Q: How does a minibinder grip a site where hydrophobic side chains on strands lie beside loops rich in acidic residues? The target is the probable GTP-binding protein EngB, from bacteria.

Target: MRHIQHIQFIGSFPQAPEETDLPEIAFVGRSNVGKSSAINALLARKKAARVSSRPGRTQGINMFMLDEQLLFVDLPGYGFAKVPVSVKNAWKGMMEGYLFGRSALKLVVVLVDGRHSAQKSDLQLLETFQREGVPHLVVSTKIDRIKRSKRAKHKRILQEGLGIKDIVSFSSETKEGVQKVWDVIEQAIIEP

Starting binder: MYEIIVKYNPKRLDSMVELIKFTLKEIIEQLKELKKKSKDKEVIKEFLERAEDILEEVEKNPDEDIEKYQMELLKLRVAMFREGIRVRLEFV

Folding the sequences together gives this model.
């Protein structure tokens, strides 16, 4: 596991900023999937992903610089029920503007709640990533809240529902999966 | 690896604009000291000019798009890091 000594919030951007020469690892998932907790667990910090700029809506692209060598990119959540079509389209435009054709983006960590079966919005996102060739890793969160005897079944159901084979079981509480996610991140950074 | 350490008290810096300005001023000051000691004076001069240009723009237009200034500072820090100069922020 990479030991991160210095983390700095760079800013919140309403659209994809210009690329730097640093590799980028993005995090995405349905609202309330535990994305902030997962980022904090990966950074071994309690509040690193909570350096807020202003109160109110935080629907921007949040960037964090790690040891001046890597950017973590916290993307806005999706899957809100009962939002106007215009809000959904604005989210889609922002996400596509960031995700497609960005050479600095080495991996998208897609967080899905391990307690639930496949959600339509997660499936649609994964289908888009597969179609567009977006490198990604699916991480099943909150597995500590699943009875140990039922975890294999939940994982299998989620894999089948999402149509994927590789999924990392993850718990911010117990730290399960933290090292595995870092292993994938580090591999993605060294690939051209 | 040379380190520029920016020590700031978040309770005394009330806005992102003020943080950016303070950081640039510290970078400029410490780059001037590094230039006196370094064999690579032209590289350091280039970074000084970039930092001074950003600071001038922020001071001239403090209410302009903060995201622009954040990105310009980030690009400068990445370029500096590649030349062996790391900028670290420490909270006091």
């Amino acid at each position: 596991m990479r030991h991160i000594q210095h983390i700095q919030f760079i800013g919140s951007f309403p659209q994809a900023p210009e690329e730097t020469d640093l590799p980028e690892i993005a995090f995405v998932g349905r609202s309330n999937v535990g994305k902030s907790s997962a980022i904090n667990a990966l950074l071994a910090r309690k509040k690193a992903a909570r350096v807020s700029s202003r109160p109110g809506r935080t629907q921007g692209i949040n960037m964090f610089m790690l040891d001046e060598q890597l950017l973590f990119v916290d993307l806005p959540g999706y899957g809100f029920a009962k939002v106007p079509v215009s809000v959904k389209n604005a989210w889609k435009g922002m996400m596509e503007g960031y995700l497609f054709g960005r050479s600095a983006l080495k991996l998208v960590v897609v967080l899905v709640d391990g307690r639930h079966s496949a959600q339509k919005s997660d499936l649609q996102l994964l289908e888009t990533f597969q179609r567009e060739g977006v490198p990604h890793l699916v991480v099943s969160t909150k597995i500590d809240r699943i009875k140990r005897s039922k975890r294999a079944k939940h994982k299998r159901i989620l894999q089948e529902g999402l149509g994927i084979k590789d999924i990392v079981s993850f718990s911010s509480e117990t730290k399960e999966g933290v090292q595995k996610v870092w292993d994938v991140i580090e591999q993605a950074i060294i690939e051209p | 690896m040379y380190e520029i350490i920016v020590k700031y008290n978040p309770k005394r810096l009330d806005s992102m604009v003020e943080l950016i300005k303070f950081t640039l001023k510290e970078i400029i000051e410490q780059l001037k000291e590094l230039k006196k000691k370094s064999k690579d004076k032209e590289v350091i001069k280039e970074f000084l000019e970039r930092a001074e240009d950003i600071l001038e723009e922020v001071e001239k237009n403090p209410d302009e798009d903060i995201e622009k200034y954040q990105m310009e500072l980030l690009k400068l820090r990445v370029a500096m890091f590649r030349e062996g100069i790391r900028v670290r922020l420490e909270f006091v």

A: It has to cover the greasy patch while accommodating the charges. The starting design, our first reference, uses its third helix and second strand. All structures and binding effects here are computed, with nothing measured.

Q: Suppose Arg82→Gln + Arg86→Lys + Leu89→Tyr were present. Would this be a poorer binder?

A: Yes, predictably poorer in the model. In the reference, helix residue Arg82 and strand residue Arg86 form salt bridges with target Asp21 and Glu68 respectively, while Leu89 rests against target Gln8. The mutant has no reliable placement, so the cause is unclear.

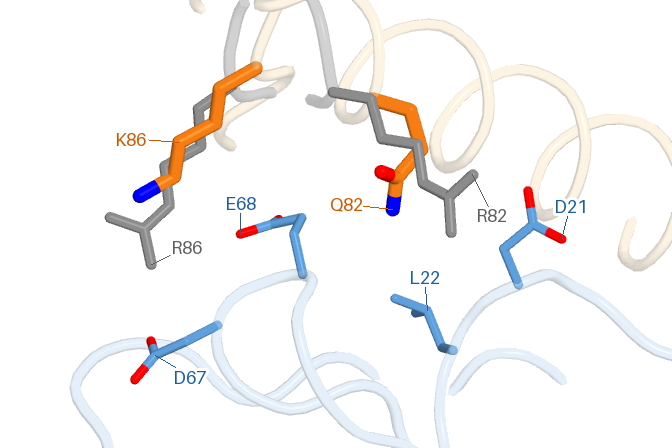
Arg86→Lys and Arg82→Gln near target Asp21 and Glu68, with old side chains gray, new ones orange and target residues blue. Each close-up shows one of several predicted models, with close polar atoms joined by dashes; a bond that most other predictions lack is treated as absent in the text.

Q: Could you check whether Arg77→Gln + Phe81→His + Arg86→Ala gives EngB a stronger partner?

A: Yes, a far stronger predicted partner, and it becomes the reference. On the third helix, Gln77 keeps the hydrogen bond to target Gln8 and trades a salt bridge with target Glu68 for packing against Met65. His81 touches target Glu68 but loses Gln69, and Ala86 gives up its bridge. Binder Arg88 now pairs with Glu68, and binder Met16 reaches target Phe9. Less crowding around Glu68 may help, but no single mutation can be credited.

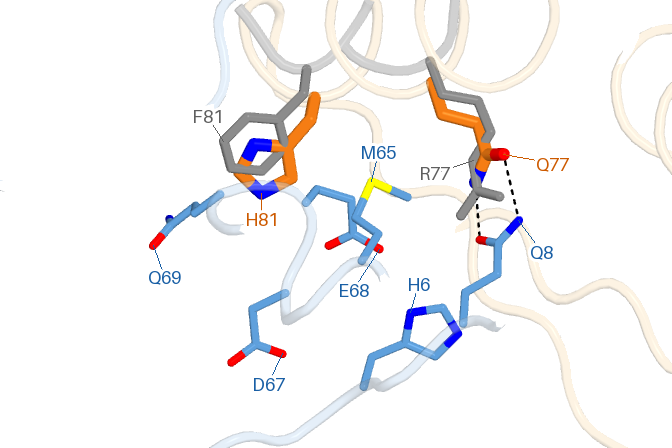
Arg77→Gln and Phe81→His near target Gln8, Met65 and Glu68.

Q: What is the net effect of Met71→Asn + Lys75→Ser + Arg88→Leu?

A: A large net loss in predicted binding. The reference's Met71, on the third helix, covers target Phe13, Pro17 and Glu18, while Lys75 and Arg88 pair with target Glu18 and Glu68. Removing a hydrophobic contact and both charges may explain why no convincing complex emerges.

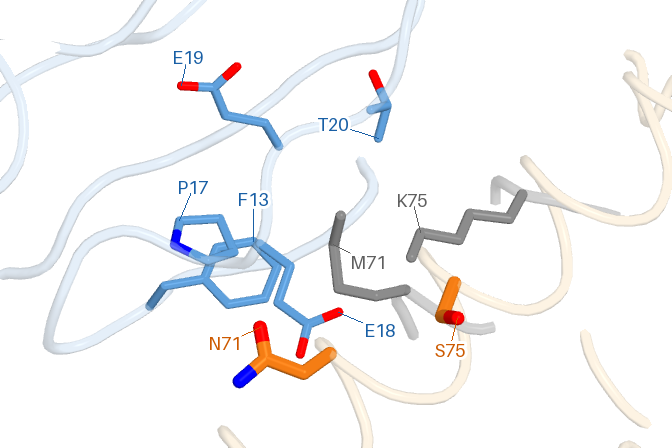
Met71→Asn and Lys75→Ser near target Phe13, Pro17 and Glu18.

Q: Is Glu49→Asp + Gln70→Arg + Val87→Ala worth synthesizing for tighter binding?

A: No, it is expected to bind worse. Gln70, on the third helix, hydrogen-bonds to the backbone of target Ile10, whereas arginine bonds to that of Ser12. Binder position 49, on the second helix, makes no lasting contact, and strand position 87 only grazes EngB. Binder Arg88 gains a bridge to target Asp67, but Met16 leaves target Phe9. The shifted hydrogen bond is one possible cause.

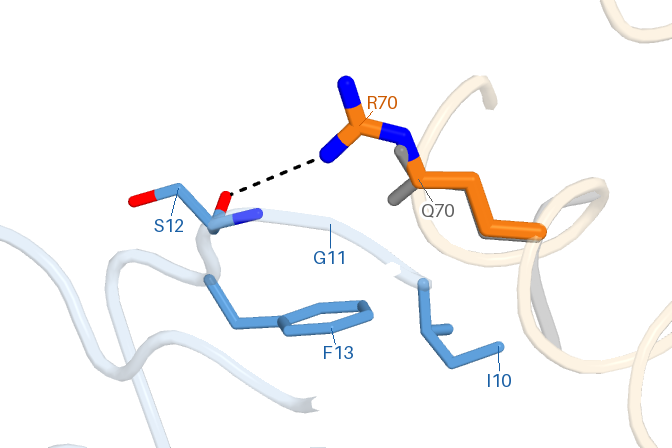
Gln70→Arg near target Ile10, Gly11, Ser12 and Phe13.

Q: Following Met71→Lys + Lys75→Arg + Arg82→Lys, how does the binder compare with the reference?

A: It binds far worse in the prediction, with no dependable pose. Binder positions 75 and 82 stay positive, though their reach changes. Placing a charge against target Phe13 and Pro17 could be costly, but Lys71 is not tested alone.

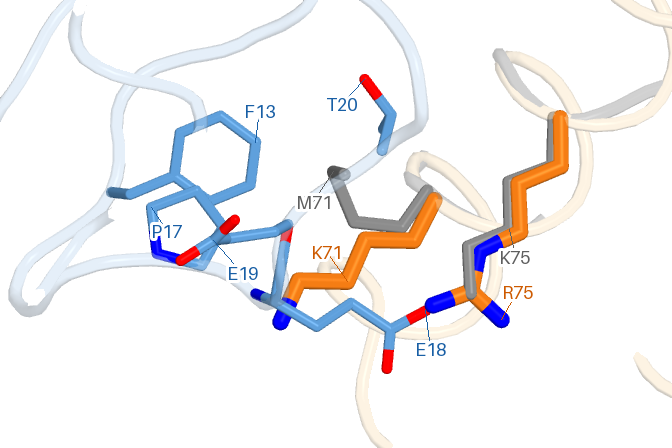
Met71→Lys and Lys75→Arg, laid onto the reference pose near target Phe13, Pro17 and Glu18.

Q: Briefly: Glu67→Trp and binding?

A: It impairs predicted binding. Either side chain at this third-helix position lies against target Phe13 and Pro14. With tryptophan, binder Gln70 touches target Gly11 but loses its backbone bond to Ile10, suggesting that the bulky ring disturbs its neighbor.

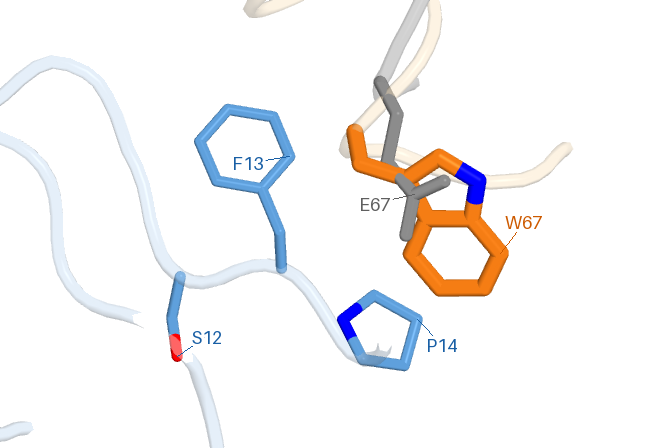
Glu67→Trp near target Ser12, Phe13 and Pro14.

Q: Suppose we had Met71→Asn + Arg82→Lys + Val87→Gln. A poorer binder?

A: Yes, a far poorer one is predicted, and its placement is uncertain. Short, polar asparagine may cover target Phe13 badly, but the altered partner for target Asp21 or the strand mutation could also contribute.

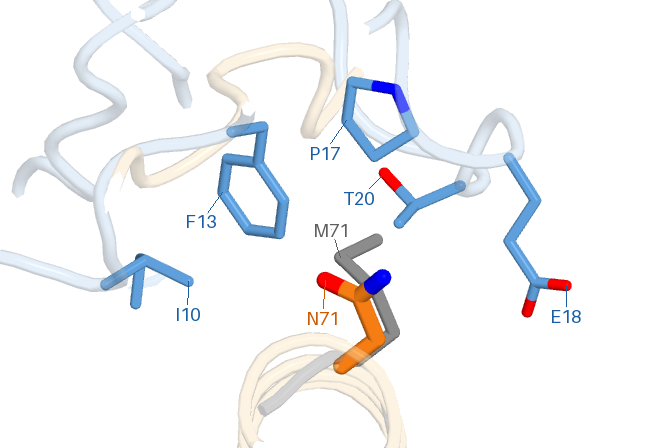
Met71→Asn, laid onto the reference pose near target Phe13, Pro17 and Glu18.

Q: Does Lys75→Glu give EngB a stronger partner?

A: No, a far weaker predicted one, without a trustworthy pose. Lysine forms a salt bridge with target Glu18, so glutamate probably turns attraction into repulsion beside that acidic loop.

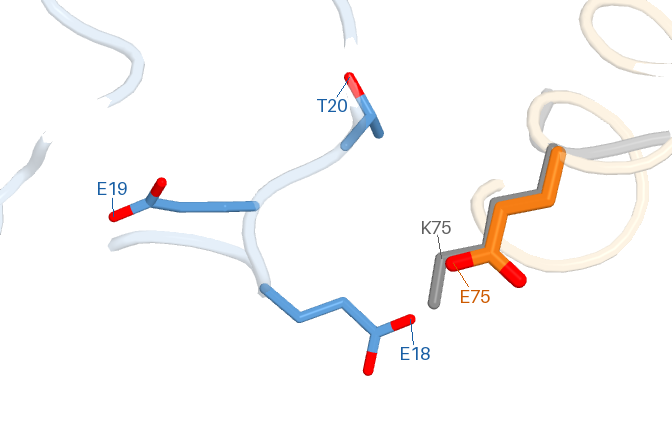
Lys75→Glu, laid onto the reference pose near target Glu18, Glu19 and Thr20.

Q: What is the net effect of Gln70→Asp + Arg82→Tyr + Arg88→Glu?

A: A large net loss in computed binding. The original residues supply the bond to target Ile10 and the bridges to Asp21 and Glu68. The mutant cannot be placed reliably, though making the binder more negative plausibly hurts at this acidic site.

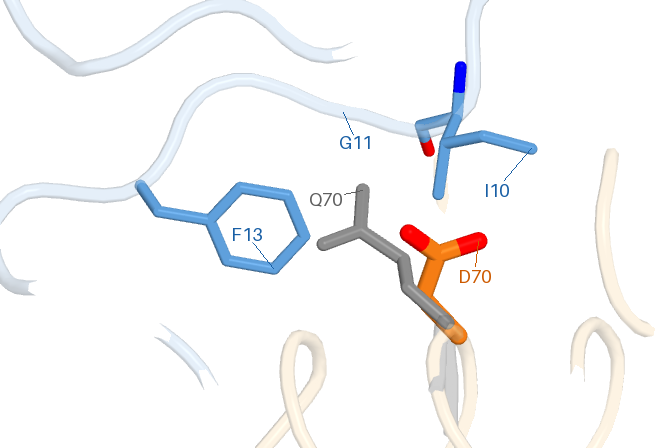
Gln70→Asp, laid onto the reference pose near target Ile10, Gly11 and Phe13.

Q: Is His81→Gly worth making if I want tighter binding?

A: No, it is expected to bind far worse. Contact with target Glu68 disappears, as does binder Gln70's backbone bond, although binder Phe91 gains contact with target Val51. Besides removing the ring, glycine may loosen the helix.

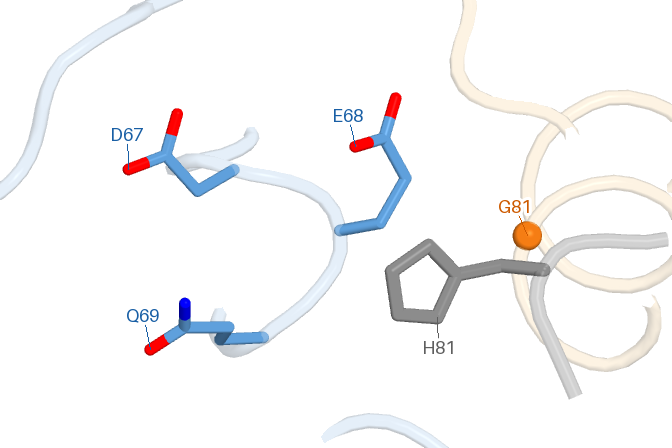
His81→Gly near target Asp67, Glu68 and Gln69.

Q: Following Leu74→Thr, how does the binder compare?

A: It is predicted to bind worse than the reference. From the third helix, leucine spans target Ile10, Thr20 and Met65. Smaller, more polar threonine reaches only Met65, probably leaving this largely hydrophobic patch underfilled.

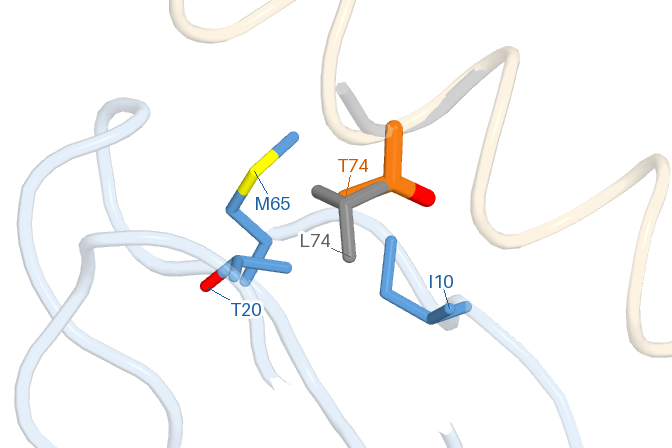
Leu74→Thr near target Ile10, Thr20 and Met65.

Q: Briefly: Val87→Gln and binding?

A: It greatly impairs predicted binding, leaving no credible pose. Valine only brushes target His6 and Glu68, so the contacts do not explain this. Perhaps a longer, polar side chain disturbs how the binder's strand sits.

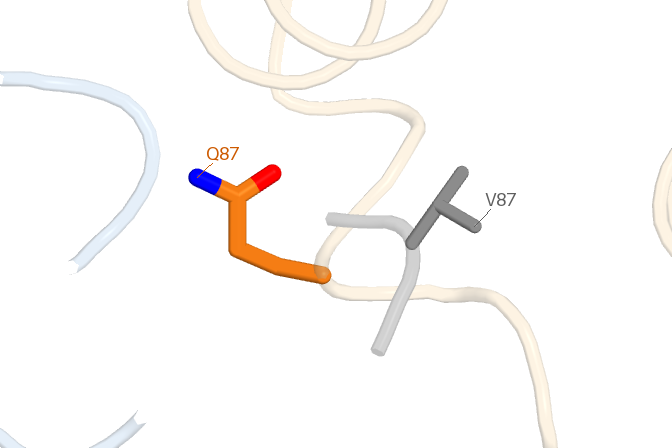
Val87→Gln, laid onto the reference pose, with no target residue close enough to draw.

Q: Suppose Gln30→Glu + Met71→Ile + Leu89→Ile were present. Would the binder be poorer?

A: No, it is predicted to be better, and becomes the reference. Ile71 keeps target Phe13 and Pro17 but leaves Glu18. Ile89 preserves the backbone hydrogen bond to target His6 and packing against Gln8. Binder position 30, on the first helix, has no stable contact either way. Branched isoleucine may suit the hydrophobic patch or the strand, but the contacts single out no cause.

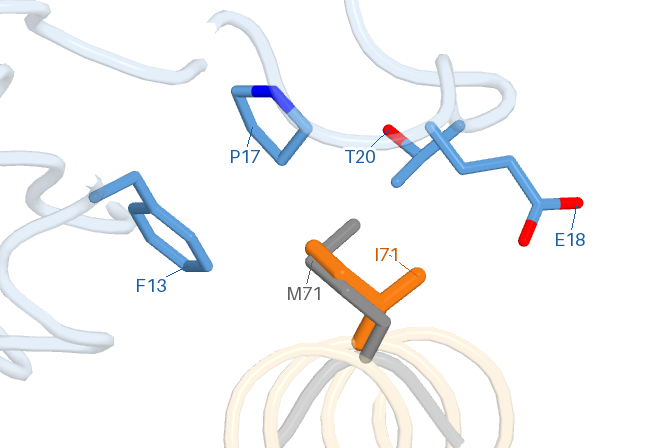
Met71→Ile near target Phe13, Pro17, Glu18 and Thr20.

Q: Could you check whether Val87→Ala alone gives a stronger partner?

A: Yes, a stronger predicted partner, and the new reference. Alanine only skims target Glu68, but neighboring binder Arg88 gains a salt bridge to target Asp67. A small side chain may let the strand settle, which fits glutamine's result. The earlier mutant containing Ala87 probably suffers from its other mutations, though its background differs.

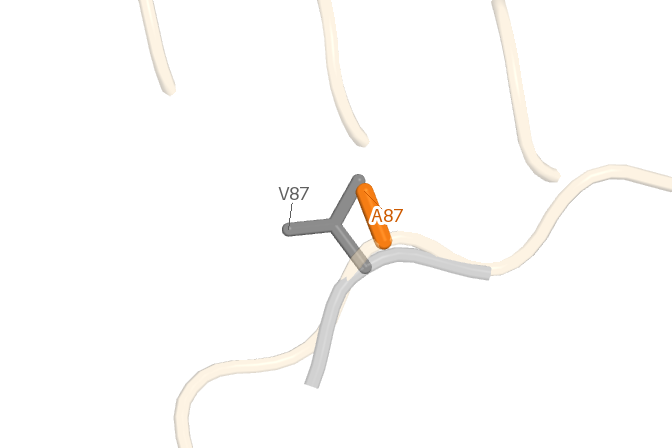
Val87→Ala, with no target residue close enough to draw.

Q: What is the net effect of Arg50→Lys + Glu67→Asp + Val78→Ala?

A: Essentially none is predicted, so the reference stays. Asp67 keeps target Phe13 but loses Pro14, Ala78 still meets target Leu22, and binder Leu74 gains target Leu71. Position 50, on the binder's second helix, makes no persistent contact. These changes may be minor or may cancel.

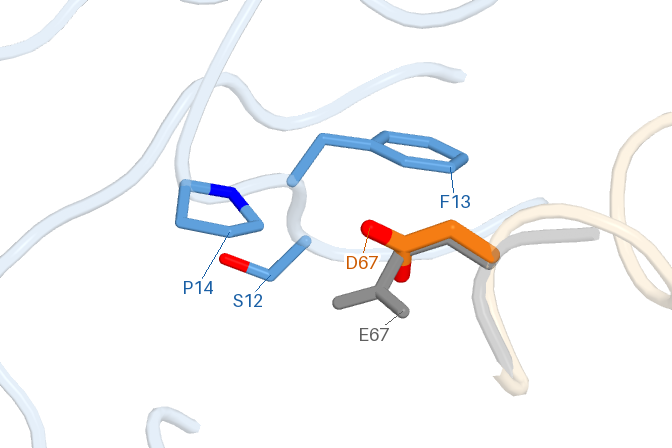
Binder Glu67→Asp near target Ser12, Phe13 and Pro14.

Q: Which design is best overall?

A: The one carrying Gln30→Glu + Met71→Ile + Arg77→Gln + Phe81→His + Arg86→Ala + Val87→Ala + Leu89→Ile. Its interface is confidently modelled, and its predicted binding is far better than the start's.

Final binder: MYEIIVKYNPKRLDSMVELIKFTLKEIIEELKELKKKSKDKEVIKEFLERAEDILEEVEKNPDEDIEKYQIELLKLQVAMHREGIAARIEFV

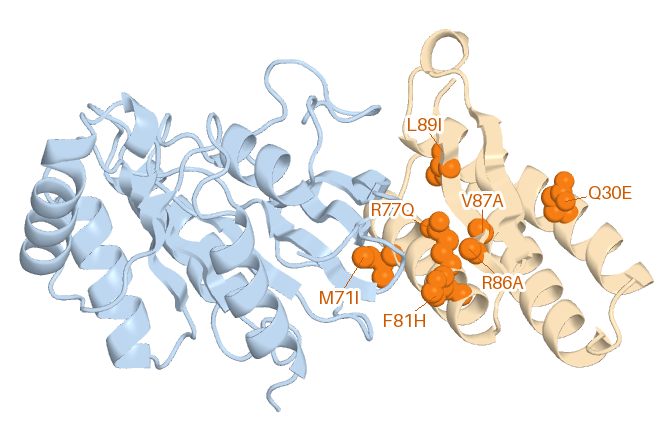
The final complex, with the target pale blue, the binder pale orange and side chains that differ from the start as orange spheres.

Q: What does this target want from a binder?

A: The predictions favor a helix with hydrophobic Ile71 and Leu74 covering target Phe13, Pro17, Ile10 and Met65. Around them, binder Gln70 and Gln77 supply hydrogen bonds, His81 supplies packing, and positive Lys75, Arg82 and Arg88 meet the target's acidic loops. On the binder's strand, they favor small Ala87, with Ile89 bonding through its backbone to target His6. Several of these preferences rest on combined mutations. The clearest things to avoid in the binder are negative charge at 75, glycine at 81, glutamine at 87, threonine at 74 and tryptophan at 67.